# Nanobody mutants against a PilZ domain-containing protein

The target is a PilZ domain-containing protein from Pseudomonadota.

Target sequence: MSTPYPNLKPVLVELRLDEVDSRGGAVAEMIASTARPMALSISPELMWYGFVLNDRGITRITPGTRAHCTISFINHDGAKEVFPCGRVAAFGDGSSTKGLIRIIRFD

Starting nanobody, numbered sequentially along the chain: QLQLVESGGGLVQAGGSMRLSCAASGFGKYTIYGWHRQAPGKQRELVAKIFLDYTYYDDSVKGRFTISRDNTKNTVYLQMNSLKVEDTAVYYCAASLISSLGFTTYWGQGTQVTVSS

Here is the predicted structure of the unmutated complex.
């Protein structure tokens, strides 16, 4: 019914969560209430944009799977400027990457 | 063992075309590849970047240069068309890896591109 963060603007994405991160470590399950991932923009500059899983039905994502789901960026307007629809970006914790995010629609 | 090796540079007439290659070994799937160039007496400048399917180009080369990647050969390319004398520079392949405090960038040795009028 409601999303975990109802005051944040929704973005429809496809998330692909890896089993092994870029540093060789096992990737933990992504849980909406605790996960604080960041998406990487490579243009115009290298910059991380924090987001949360903010979906009505999907509250966790298992390593090695992918999901069409709703997220929210903490800085929505900034992220909208650098992640156009169709953009694929890496995401992780700022020191390693653990998956890919494809922007489907800002709304 | 991380390594970047450029090839394909040389002399070309203005209006001509040239393809640079960068053989990349030891880099993972989340690597940001790029081409930079440095003309005599100038600072090194970004020409193009590629990450997965996403590409970015400096305004000075848009529509003339194309960066691409062949994952099966671990090779990054720069196709340069409609070359101008001002494109003359040493071209460097770059690979940027995400680290705990940002990015670490590895550089190739460079390959000279000379555009004659």
């Amino acid at each position: 019914m409601s999303t975990p963060y109802p005051n944040l603007k929704p973005v429809l994405v496809e998330l692909r969560l890896d089993e092994v991160d870029s540093r060789g470590g096992a990737v933990a399950e992504m849980i909406a209430s605790t996960a604080r991932p960041m998406a990487l923009s490579i243009s115009p500059e290298l910059m991380w944009y924090g987001f949360v899983l903010n979906d009505r039905g999907i509250t966790r994502i298992t390593p090695g799977t992918r999901a069409h789901c709703t997220i929210s960026f903490i800085n929505h307007d900034g992220a909208k400027e650098v992640f156009p629809c169709g953009r694929v970006a890496a995401f992780g914790d700022g020191s390693s990457t653990k998956g890919l995010i494809r922007i489907i629609r800002f709304d | 063992q991380l390594q970047l090796v450029e090839s394909g540079g040389g002399l070309v007439q203005a209006g001509g075309s040239m393809r640079l290659s960068c053989a990349a070994s030891g880099f993972g799937k989340y690597t940001i590849y790029g081409w930079h160039r440095q003309a005599p007496g100038k600072q090194r400048e970004l020409v193009a970047k590629i990450f997965l399917d996403y590409t970015y180009y400096d305004d000075s080369v848009k529509g003339r240069f194309t960066i691409s990647r062949d994952n099966t050969k671990n090779t990054v390319y720069l196709q340069m068309n409609s070359l101008k004398v001002e494109d003359t520079a040493v071209y460097y392949c770059a690979a940027s890896l995400i680290s705990s405090l940002g990015f670490t960038t590895y550089w190739g040795q460079g390959t000279q591109v000379t555009v004659s009028s």

All structures and outcomes here are computed predictions, and none comes from a binding experiment.

## 1. Y30S/K49W/S100M/F103L

Binder Y30 hydrogen-bonds to target D18, binder K49 to the backbone of target I42, and binder F103 rests on target L40 and L46. What happens when all three change, along with the binder's peripheral S100?

The mutant ranks lower than the starting design, which remains the reference. It cannot be placed reliably on the target, and no single mutation can be blamed.

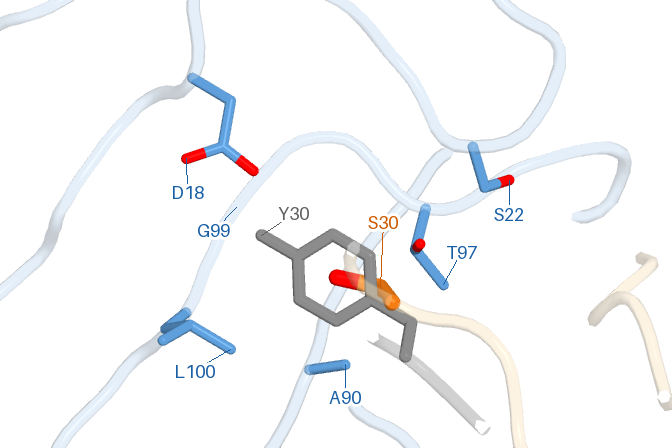
Y30S near target D18, T97 and L100, with the old side chain gray, the new one orange and target residues blue. Only one of the repeated predictions is pictured each time, with dashes for its possible hydrogen bonds; the text goes by what most predictions agree on, which may be fewer bonds.

## 2. Y30T/Y54L/I98R/F103W

Binder I98 sits among target L40, W48, S95 and T97, and binder Y54 lies against target I42 and R87. How do arginine and leucine fare there, with the binder's Y30 and F103 also replaced?

Computed binding goes down, and the binding mode is uncertain. A charge beside target L40 and W48 may be costly, though any of the other mutations could contribute.

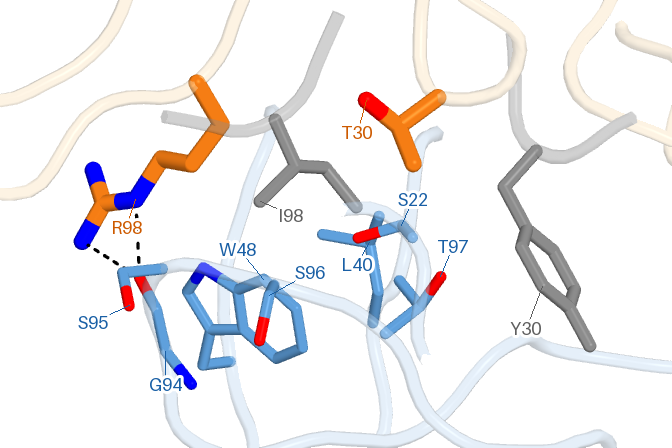
I98R and Y30T with target S22, L40, W48 and T97.

## 3. S100N

Binder S100, in CDR3, only grazes target R23, G94 and S95. Does asparagine make a difference?

Predicted affinity is about the same, so the reference keeps serine. The asparagine lies against target S95 and forms a backbone-to-backbone hydrogen bond with target G94. These added loop contacts apparently count for little.

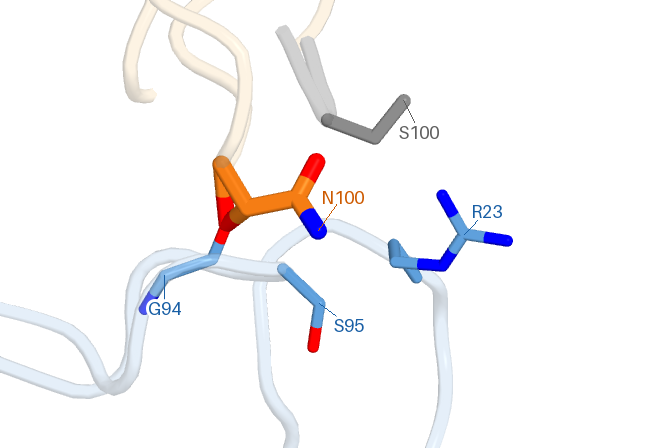
S100N beside target R23, G94 and S95.

## 4. I32M/I98M/S99R/S100Y

Binder I32 touches target I42 and L46, and binder I98 reaches target L40 and W48. What if both become methionine, while two binder serines skimming target G94 and S95 grow larger?

The result is a predicted loss, without a dependable pose. Flexible methionines may fit less snugly than branched isoleucines, or the larger residues may crowd the target loop.

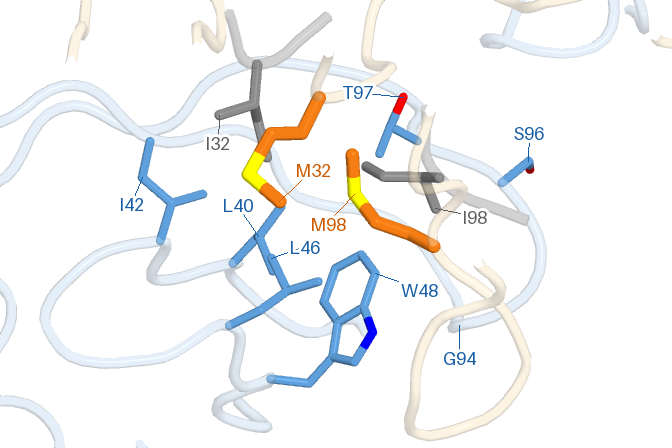
I98M and I32M with target L40, I42, L46 and W48.

## 5. K49M

Binder K49, in CDR2, donates a hydrogen bond to the backbone of target I42. What does methionine alone do here?

This mutant ranks lower, and its placement is unclear. Methionine has a similar reach but lacks the charged amino group, which suggests that lysine's polar tip suits this stretch of target backbone.

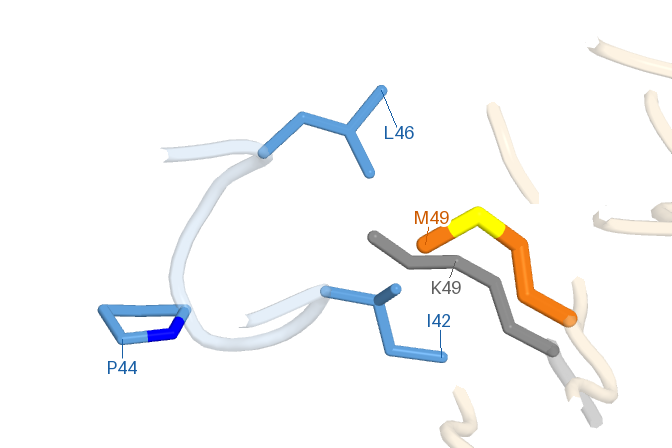
K49M near target I42, P44 and L46.

## 6. F51V

The ring of binder F51 lies on target I42 and A90. How does valine compare?

Predicted affinity is lower, and no trustworthy complex emerges. Valine is also hydrophobic, but it is probably too short to span the gap between the target's I42 loop and A90 strand.

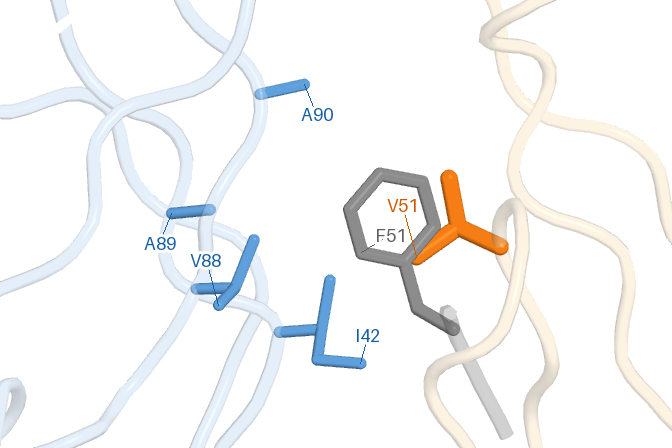
F51V with target I42, V88, A89 and A90.

## 7. Y30G/K49L/Y54R/F103T

The binder's Y30, Y54 and F103 meet target D18, R87 and L46, respectively. What follows from replacing all three rings, along with the lysine that bonds to target I42?

Computed binding goes down, leaving the new contacts unresolved. Losing lysine may hurt as it does in K49M, and the new arginine could repel target R87, but neither effect is isolated.

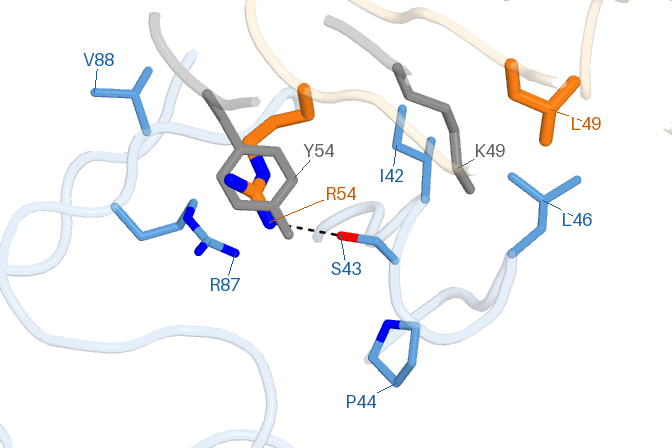
Y54R and K49L with target I42, P44 and R87.

## 8. K29R/K49V/Y54W

Binder K29 forms a salt bridge with target D18, while binder K49 and Y54 both meet target I42. How do arginine, valine and tryptophan perform in their places?

They bring a predicted loss and an uncertain pose. Arginine preserves the positive charge, so the missing amino group at 49 and the extra bulk at 54 seem likelier causes.

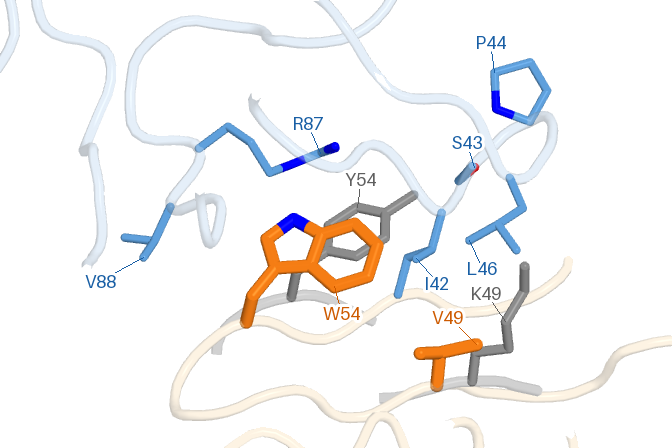
Y54W and K49V with target I42, S43 and R87.

## 9. I32F

Binder I32, in CDR1, nestles against target I42 and L46. What is the effect of an aromatic ring here?

The mutant ranks lower and has no well-defined position on the target. Both side chains are hydrophobic, so size or shape is the likely problem.

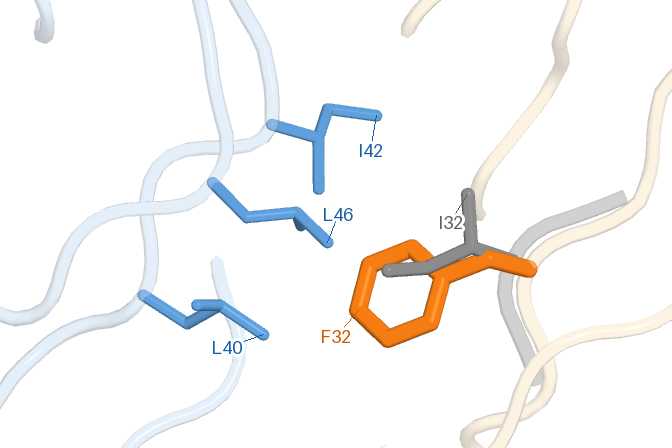
I32F near target L40, I42 and L46.

## 10. Y54A

Binder Y54 leans on target I42 and R87. What happens when it is cut back to a methyl group?

Predicted affinity is higher, and this mutant becomes the reference. Alanine still touches both residues, while binder K49, F51 and L52 gain packing against target I42, L40 and V88, respectively. Removing the ring probably lets CDR2 settle closer.

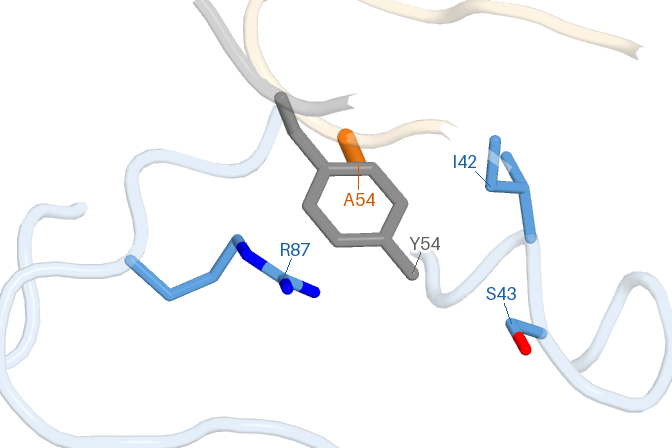
Y54A beside target I42, S43 and R87.

## 11. Y56K/S99G/S100G

Binder Y56 rests on target S43, and binder S99 and S100 brush the target loop around S95. What do a lysine and two glycines change?

Computed binding goes up, and all three mutations join the reference. Binder K56 lies against target P44 and hydrogen-bonds to its backbone, while the backbone of binder G99 bonds to target T97. Binder G100 makes only glancing contact.

Elsewhere, binder L101 reaches target M38 and W48, and binder Y30 bonds to the backbone of target G99. Binder I32 loses target L46, and binder K49 loses its bond to target I42, so that bond alone may not explain lysine's value. Glycine may help CDR3 bend toward the target, though the credit cannot be divided.

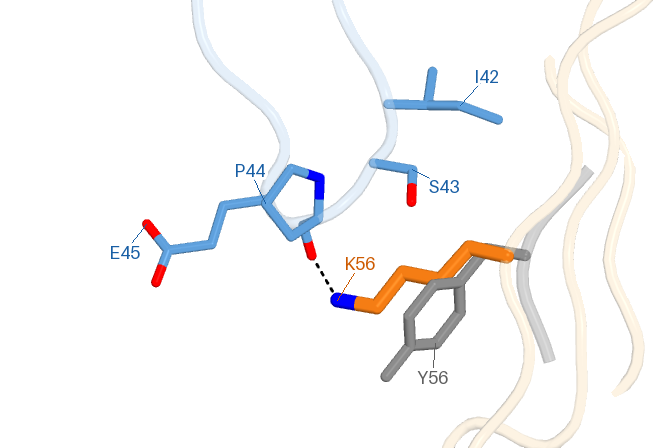
Y56K with target S43, P44 and E45.

## 12. Y30L/A54W/T55F/G99F

Binder Y30 and G99 hydrogen-bond to target D18 and T97, respectively. Binder A54 touches target I42 and R87, and neighboring T55 hardly reaches the target. How do bulky hydrophobic residues fare at all four positions?

The predicted loss is large, with no reliable pose. Leucine cannot make tyrosine's hydrogen bond, and rings at 54 and 99 may obstruct a close approach.

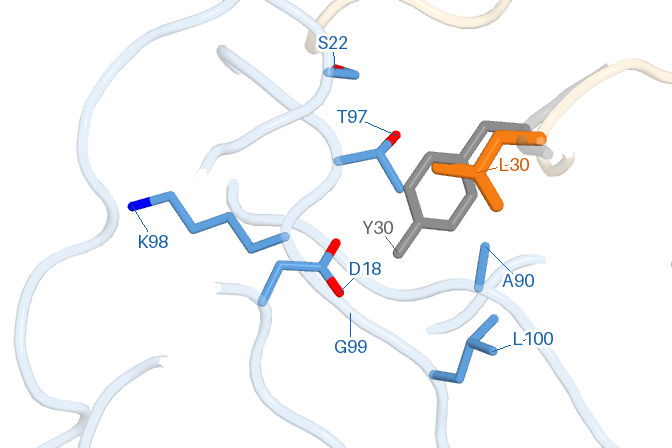
Y30L, overlaid on the reference pose, with target D18, T97 and L100.

## 13. K29N/F51L/D53Y/A54S

Binder K29 and D53 form salt bridges with target D18 and R87, respectively, and binder F51 and A54 both contact target I42. What if both charges go, as F51 shrinks and A54 gains a hydroxyl?

The mutant ranks far lower and cannot be positioned with confidence. Lost charge pairing may add to the loss of the ring at 51, in line with F51V.

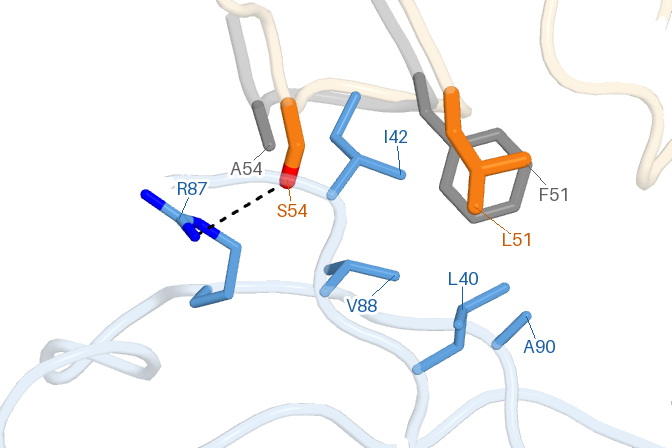
F51L and A54S with target I42, R87 and A90.

## 14. I32V/K56Y/S96Y/G100S

Binder I32 touches target I42, binder K56 bonds to target P44, binder S96 has no consistent partner, and binder G100 skims target W48. What comes of trimming 32, enlarging 96 and restoring the starting residues at 56 and 100?

This is a predicted gain, and the mutant becomes the reference. Binder V32 and Y96 both meet target L46, binder Y56 covers target S43 and P44, and binder S100 makes no lasting contact.

Binder K49 now bonds to the backbone of target I42 and P44, and binder F51 takes over target A89 from binder L52. Binder D53 loses its salt bridge, and binder Y30 its bond to target G99. A better fit along the target's I42–L46 loop may outweigh these losses, but no mutation is tested alone.

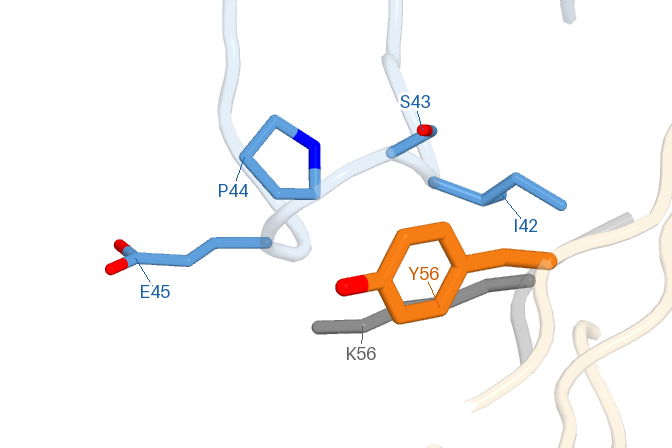
K56Y with target I42, S43 and P44.

## 15. V32I/L52D/A54V/Y96E

Binder L52 lies on target V88 and L100, and binder Y96 on target L46. What happens when both turn acidic, while binder V32 and A54 grow beside target I42?

Predicted affinity is far lower, and the contacts cannot be read reliably. Carboxylates are costly to bury against hydrophobic residues, which is a plausible cause, and crowding may add to it.

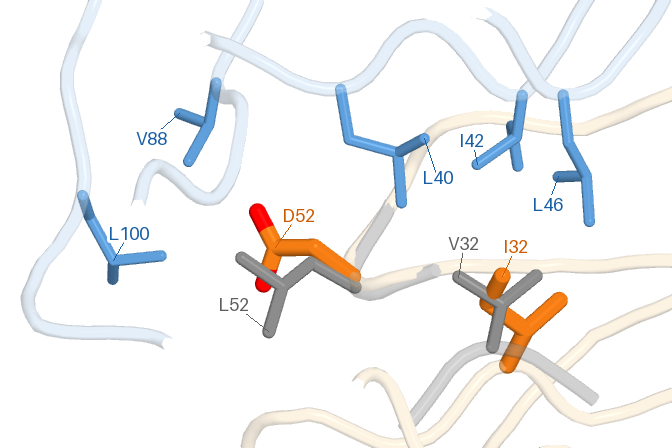
V32I and L52D with target I42, L46, V88 and L100.

## 16. L52S/A54G/Y56V/F103Y

Binder L52, A54 and Y56 together cover target V88, L100, R87 and I42–P44, while binder F103 sits against target L40, L46 and W48. What if the first three shrink and F103 gains a hydroxyl?

Computed binding goes down sharply, with no convincing pose, and the reference stands. CDR2 probably loses packing surface, and the hydroxyl may suit its nonpolar surroundings poorly.

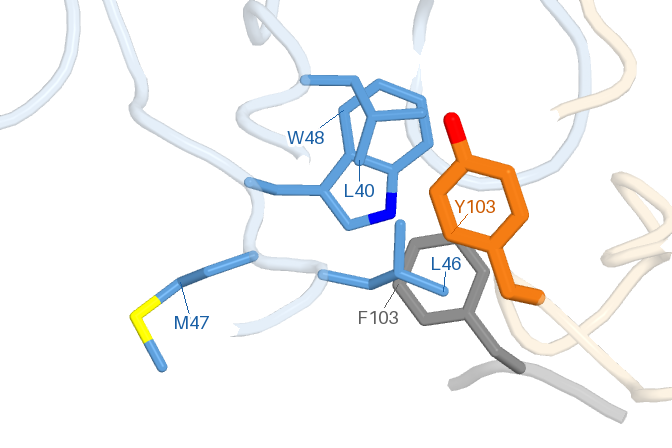
F103Y, overlaid on the reference pose, with target L40, L46 and W48.

## Which design ranks highest?

Mutant 14 does. It differs from the start by I32V/Y54A/S96Y/S99G, ranks far higher, and has a confidently predicted interface.

Its sequence: QLQLVESGGGLVQAGGSMRLSCAASGFGKYTVYGWHRQAPGKQRELVAKIFLDATYYDDSVKGRFTISRDNTKNTVYLQMNSLKVEDTAVYYCAAYLIGSLGFTTYWGQGTQVTVSS

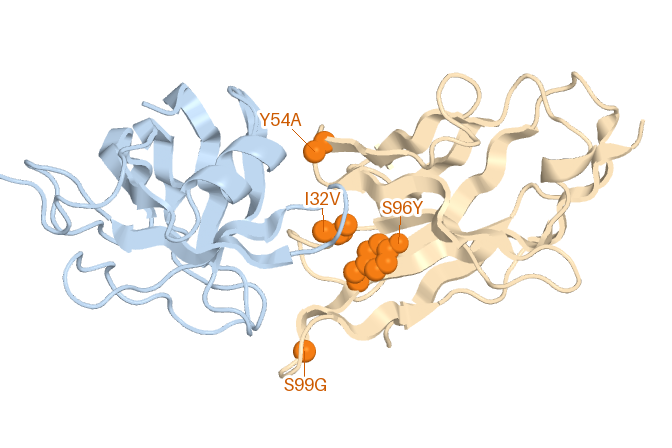
The final complex, with the target pale blue, the binder pale orange and side chains that differ from the start as orange spheres.

## What does this target want from a binder?

The predictions favor hydrophobic cover for target L40, I42, L46 and W48, supplied by binder V32, F51, Y96, I98 and F103. Binder F51 and L52 extend that cover onto the target strands at V88–A90 and L100. Polar contacts complete it: binder K29 and Y30 pair with target D18, the tyrosine also bonds to target R16, and binder K49 engages the target's loop backbone.

Single mutations give the clearest preferences on the binder: lysine over methionine at 49, phenylalanine over valine at 51, alanine over tyrosine at 54, and an aliphatic side chain over a ring at 32. Support for tyrosine at 96 and glycine at 99 comes only from combinations.

The predictions argue against bulk at 32 and 54, and against removing the amino group at 49 or the ring at 51. More tentatively, they disfavor replacing binder Y30 or placing charges at binder 52, 96 and 98, which face hydrophobic parts of the target.